# Binder variants against Cryptic neisserial protein 1

The target is Cryptic neisserial protein 1 from *Neisseria gonorrhoeae*.

Target sequence: AGFSQKDTPINTRYRETPEEAAAREFKEHTAELPPLPDAHSDGWFDIYVDENYGKQPKILLDSLQIMPAPDGSIRYILNIRSDKGYDNLTAEGIFCARSSIGFGNGKLSSYKVFGYGDTVNSRWIQPRNAEWKPIGGTLGRNDALRAVLYQAFCEGGVPADTQGLVQRLKERAGRYAPSMKPHDK

Starting binder: MKMITILLNFETNVEKAVKVGKKLKKEGYEVTYYSVDEKKKEKKEISAEQFKNGGIIEVLVPASKLEDVFEEYIDELDKELDAEVDIYDDKN

All structures and binding outcomes here are computer predictions, not measurements.

## 1. V36I+Y88F

Per the model, binding after V36I+Y88F moves downward relative to the starting binder, which remains the incumbent. Binder Val36 has no consistent contact, while Tyr88 rests against target Ser82, Tyr86, Asp87 and Asn88. The candidate cannot be placed reliably on the target, so its contacts offer no explanation.

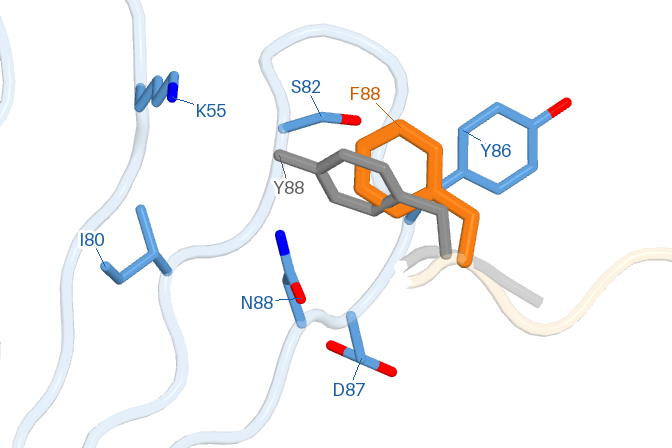
Y88F near target Ser82, Tyr86, Asp87 and Asn88, with the old side chain gray, the new one orange and target residues blue. Each close-up shows one of several predicted models, with close polar atoms joined by dashes; a bond that most other predictions lack is treated as absent in the text.

## 2. K2M+L7E

Compared with the incumbent, K2M+L7E produces roughly equivalent predicted binding and is not kept. Both changes lie in the binder's first strand. Methionine touches target Val120 as lysine does, and position 7 has no consistent partner either way, which fits the flat result.

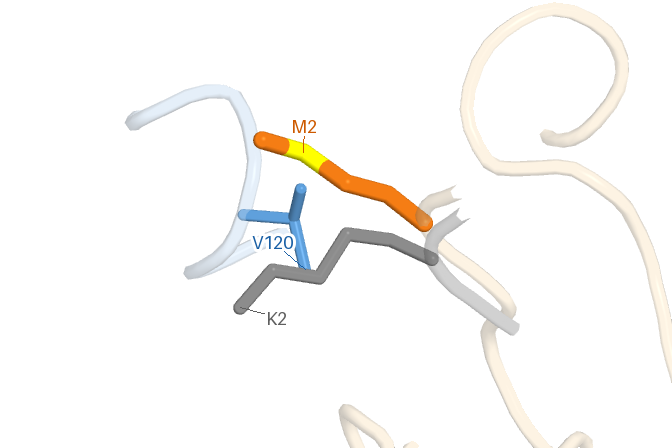
K2M beside target Val120.

## 3. D82N+Y88F

If the binder acquires D82N+Y88F, the complex is expected to be less stable, so the incumbent stays. Binder Asp82, in a loop, only grazes target Tyr111 and Thr138, and the candidate has no dependable placement. Two losses now share the removal of the binder's Tyr88 hydroxyl, but neither isolates it.

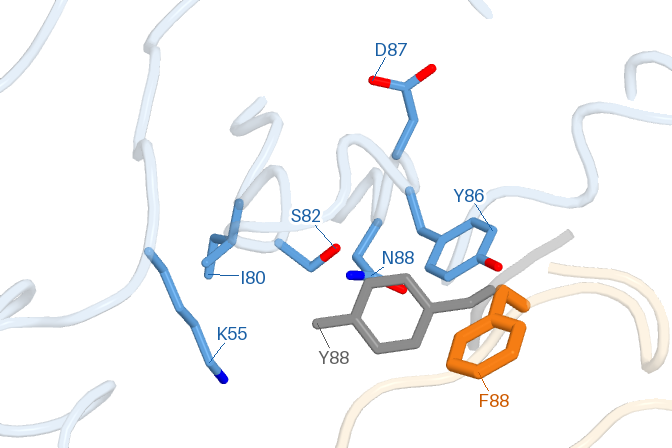
Y88F among target Lys55, Ser82, Tyr86 and Asn88.

## 4. E11Y+I56D+D75Q+I87N

The computed result for E11Y+I56D+D75Q+I87N is weaker binding, and the candidate is dropped. In the incumbent, Glu11 forms a salt bridge with target Arg141, Asp75 hydrogen-bonds to the target backbone at Arg128 and Asn129, and Ile87 lies against target Tyr116.

The new arrangement is too uncertain to show what survives. Binder Ile56 has no regular target contact, so a charge there might instead disturb the fold.

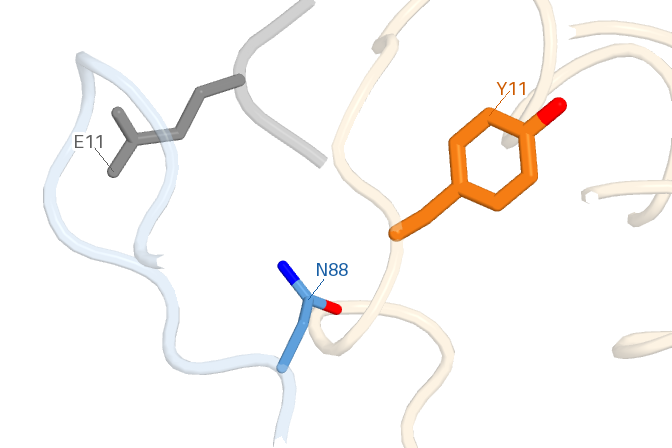
E11Y near target Asn88, with the old binder overlaid on the new pose.

## 5. N9D+E71F+D78H

N9D+E71F+D78H sends predicted binding sharply up, making this the new incumbent. In the binder's second helix, Glu71 only brushes target Arg128, whereas Phe71 lies across target Ile125, Gln126 and Arg128. The ring plausibly buries surface that glutamate leaves exposed.

Binder His78 gives up aspartate's salt bridge to target Lys133, keeps the hydrogen bond to target Tyr116, and nestles against that tyrosine, Pro127 and Ala130. Binder loop position 9, previously unengaged, gains a salt bridge to target Arg141. Any of the three changes may contribute.

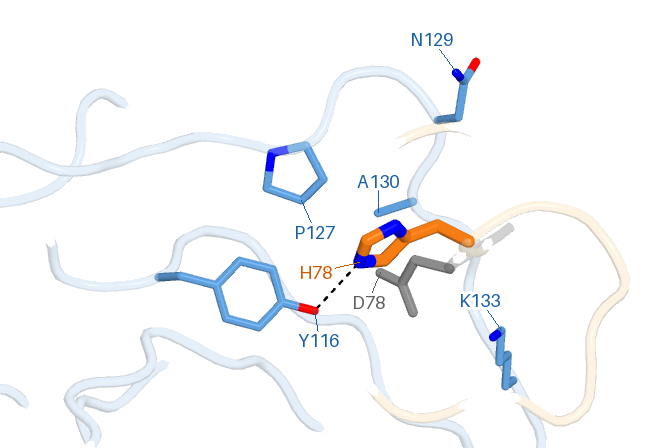
D78H among target Tyr116, Pro127, Asn129, Ala130 and Lys133.

## 6. E80N+D82L+Y88R+K91I

For E80N+D82L+Y88R+K91I, the model's call is far worse, and nothing is kept. The incumbent's Glu80 backbone bonds to target Glu131, Asp82 touches target Leu139, and both Tyr88 and Lys91 lean on target Tyr86. Disturbing that packing could be costly, but without a trustworthy placement the cause stays open.

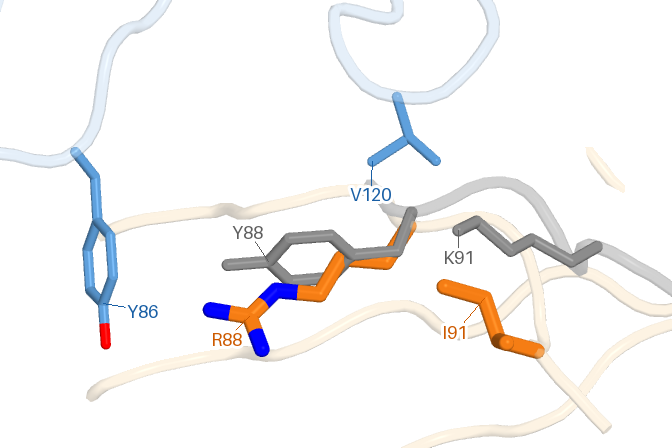
Y88R+K91I near target Tyr86 and Val120, with the old binder overlaid on the new pose.

## 7. A63L+D82I

Modelled binding after A63L+D82I moves steeply downward, so the incumbent holds. Binder Leu63 meets target Val120 as alanine does, while binder Ile82 retains only a trace of aspartate's contact with target Leu139. Binder Asp9 also loses contacts with target Arg141. Leucine may be too bulky for this helix position, though the contacts do not clearly explain so large a drop.

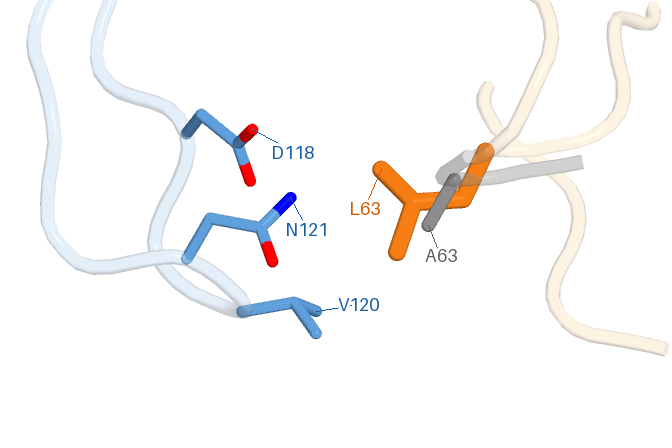
A63L beside target Asp118, Val120 and Asn121.

## 8. L7E+F10P+D82N+D86E

L7E+F10P+D82N+D86E produces slightly tighter predicted binding and becomes the incumbent. Binder Pro10 reaches target Leu139, where phenylalanine has no lasting contact, and neighbouring Asp9 trades target Arg141 for Thr138 and Leu139.

Binder Glu86 keeps aspartate's salt bridge to target Lys55 and hydrogen bonds to target Asn88 and Asn142. The binder's Glu7 and Asn82 only skim the surface. The rearranged loop contacts may account for the small gain.

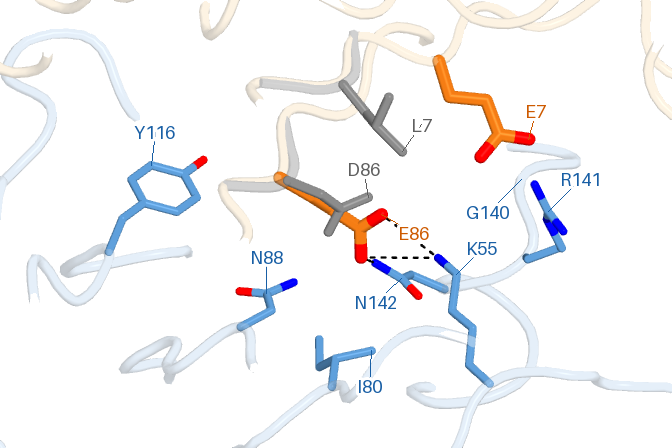
D86E+L7E near target Lys55, Asn88, Gly140, Arg141 and Asn142.

## 9. F71E+Y88F+D89E+D90S

With F71E+Y88F+D89E+D90S, the complex is predicted to be far less stable, and the candidate is discarded. Binder Glu71 still reaches target Arg128 but loses the ring's contacts with Ile125 and Gln126, a plausible cost.

In the binder's fifth strand, Phe88 keeps target Asn88 but loses target Ser82 and Tyr86. Binder Glu89 leaves a negative charge near target Asp87, as before, and binder Ser90 loses a faint contact with target Tyr86.

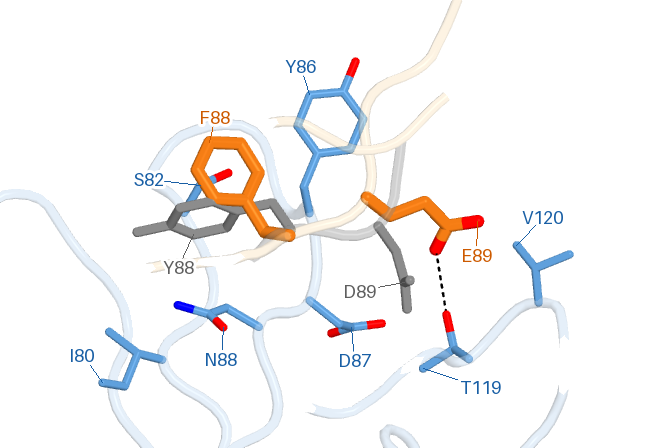
D89E+Y88F near target Tyr86, Asp87, Asn88 and Thr119.

## 10. E11M+K41F+E67Y+E86D

Computed binding for E11M+K41F+E67Y+E86D is essentially unaltered, so the incumbent stays. Binder Phe41 gains contacts with target Asn52, Tyr53 and Arg141, while binder position 11 remains unengaged. Binder positions 67 and 86 lose their salt bridges to target Arg123 and Lys55, respectively. Gains and losses may cancel.

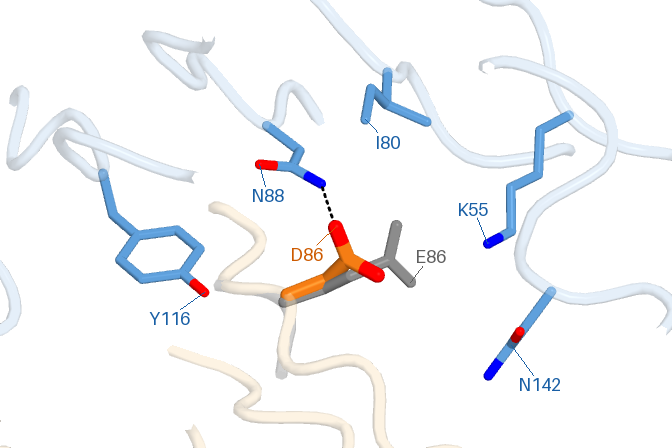
E86D near target Lys55, Asn88 and Asn142.

## 11. H78L+Y88F

H78L+Y88F leaves predicted binding about flat and is not adopted. Binder Leu78 retains only target Pro127 among histidine's partners, suggesting that the hydrogen bond to target Tyr116 is dispensable. Binder Phe88 preserves tyrosine's packing against target Ser82, Tyr86 and Asn88. Despite its presence in earlier losses, Y88F is tolerated in this setting.

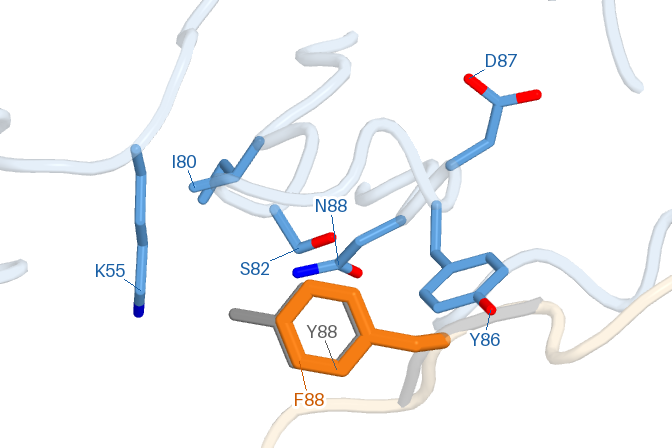
Y88F beside target Ser82, Tyr86 and Asn88.

## 12. E11S+K41G+H78S+E86L

For E11S+K41G+H78S+E86L, the model calls no real difference, and the incumbent remains. Binder Leu86 exchanges glutamate's polar bonds for packing against target Lys55, Ile80 and Asn88, which may compensate. Binder Ser78 loses histidine's packing but keeps the bond from its backbone to target Lys133. Binder positions 11 and 41 make little or no contact either way.

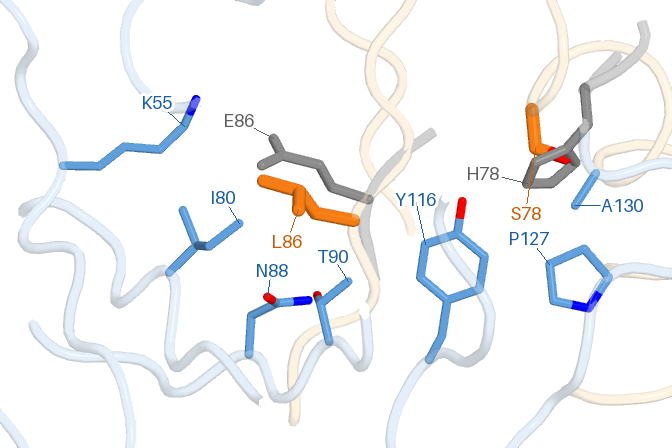
E86L+H78S near target Lys55, Ile80, Asn88, Tyr116 and Pro127.

## 13. P10M+L81G+E86Y+I87V

Per the model, binding after P10M+L81G+E86Y+I87V moves neither clearly up nor down, so these changes are left behind. Binder Tyr86 makes the same trade as leucine, and Val87 retains isoleucine's contact with target Tyr116. Binder Met10 swaps packing against target Leu139 for a backbone bond to target Arg141, and binder Gly81 loses only marginal contacts. These look like even exchanges.

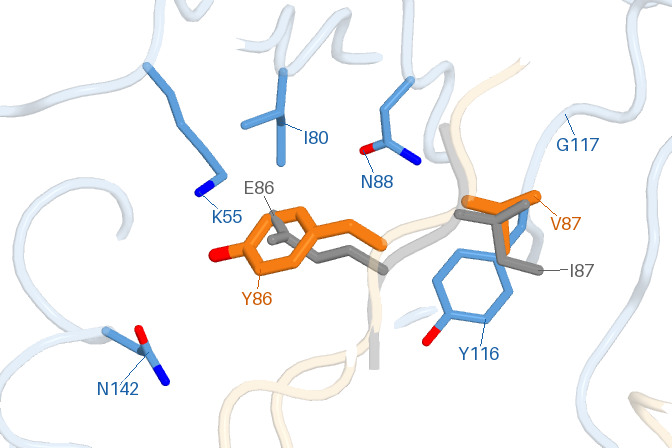
E86Y+I87V near target Lys55, Ile80, Asn88 and Tyr116.

## 14. K2Y+D89Y

Against the incumbent, K2Y+D89Y produces tighter predicted binding and is carried forward. Binder Tyr2 replaces lysine's salt bridge to target Asp118 with a hydrogen bond, lies against target Asp118 and Val120, and bonds to the target backbone at Thr119 and Val120.

Binder Tyr89 keeps the backbone pairing with target Asp87 and shifts its packing from target Thr119 to Val120. It also removes a negative charge beside Asp87. Both added burial and reduced repulsion could help.

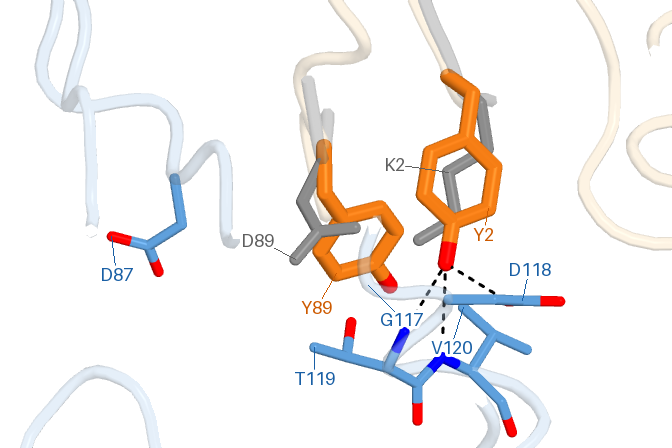
K2Y+D89Y around target Asp87, Asp118, Thr119 and Val120.

## 15. F71E+E86F

If the binder acquires F71E+E86F, the complex is expected to be far less stable, so the incumbent stands. Binder Glu71 forms a salt bridge with target Arg128 but loses the ring's packing across Ile125, Gln126 and Arg128. Binder Phe86 exchanges polar bonds for the same contacts as the tolerated leucine and tyrosine. That makes F71E the likelier cause, though it is never tested alone.

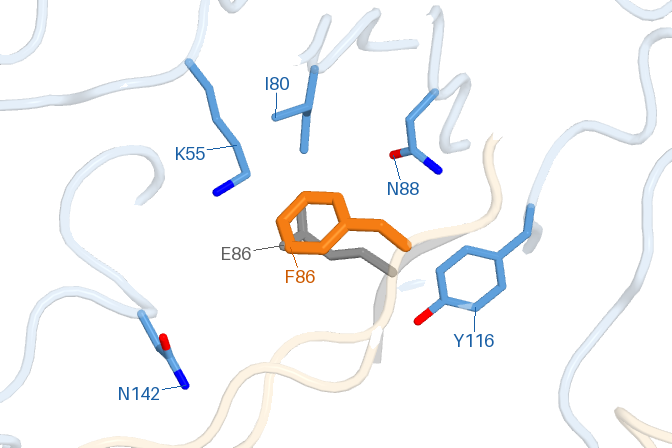
E86F near target Lys55, Ile80 and Asn88.

## What the predictions favor

The best design is candidate 14, predicted to bind far better than the start, with a confidently modelled interface. It carries K2Y+L7E+N9D+F10P+E71F+D78H+D82N+D86E+D89Y.

Final binder: MYMITIELDPETNVEKAVKVGKKLKKEGYEVTYYSVDEKKKEKKEISAEQFKNGGIIEVLVPASKLEDVFFEYIDELHKELNAEVEIYYDKN

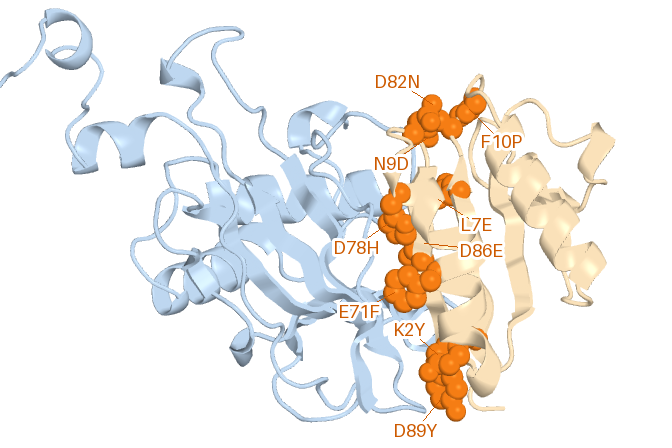
The final complex, with the target pale blue, the binder pale orange and side chains that differ from the start as orange spheres.

The predictions favor aromatic side chains on two target patches: binder Phe71 across target Ile125, Gln126 and Arg128, and binder Tyr2 and Tyr89 around target Val120. Because the changes come in groups, these assignments are inferences.

The binder's second helix and fifth strand carry much of the remaining interface. Hydrophobic Phe70, Val85 and Ile87 cover target Tyr116, acidic Glu67 pairs with target Arg123, and Asp75 bonds to the target backbone at Arg128 and Asn129. An aromatic ring at binder position 88, most safely tyrosine, meets target Ser82, Tyr86 and Asn88.

Other binder positions appear more permissive: 78 accepts histidine, leucine or serine, and 86 accepts an acid, leucine or tyrosine. The predictions argue against glutamate at binder position 71, even when it forms a salt bridge. More tentatively, they disfavor an acid at 89, arginine at 88, added bulk at 63 and branched hydrophobic side chains at 82.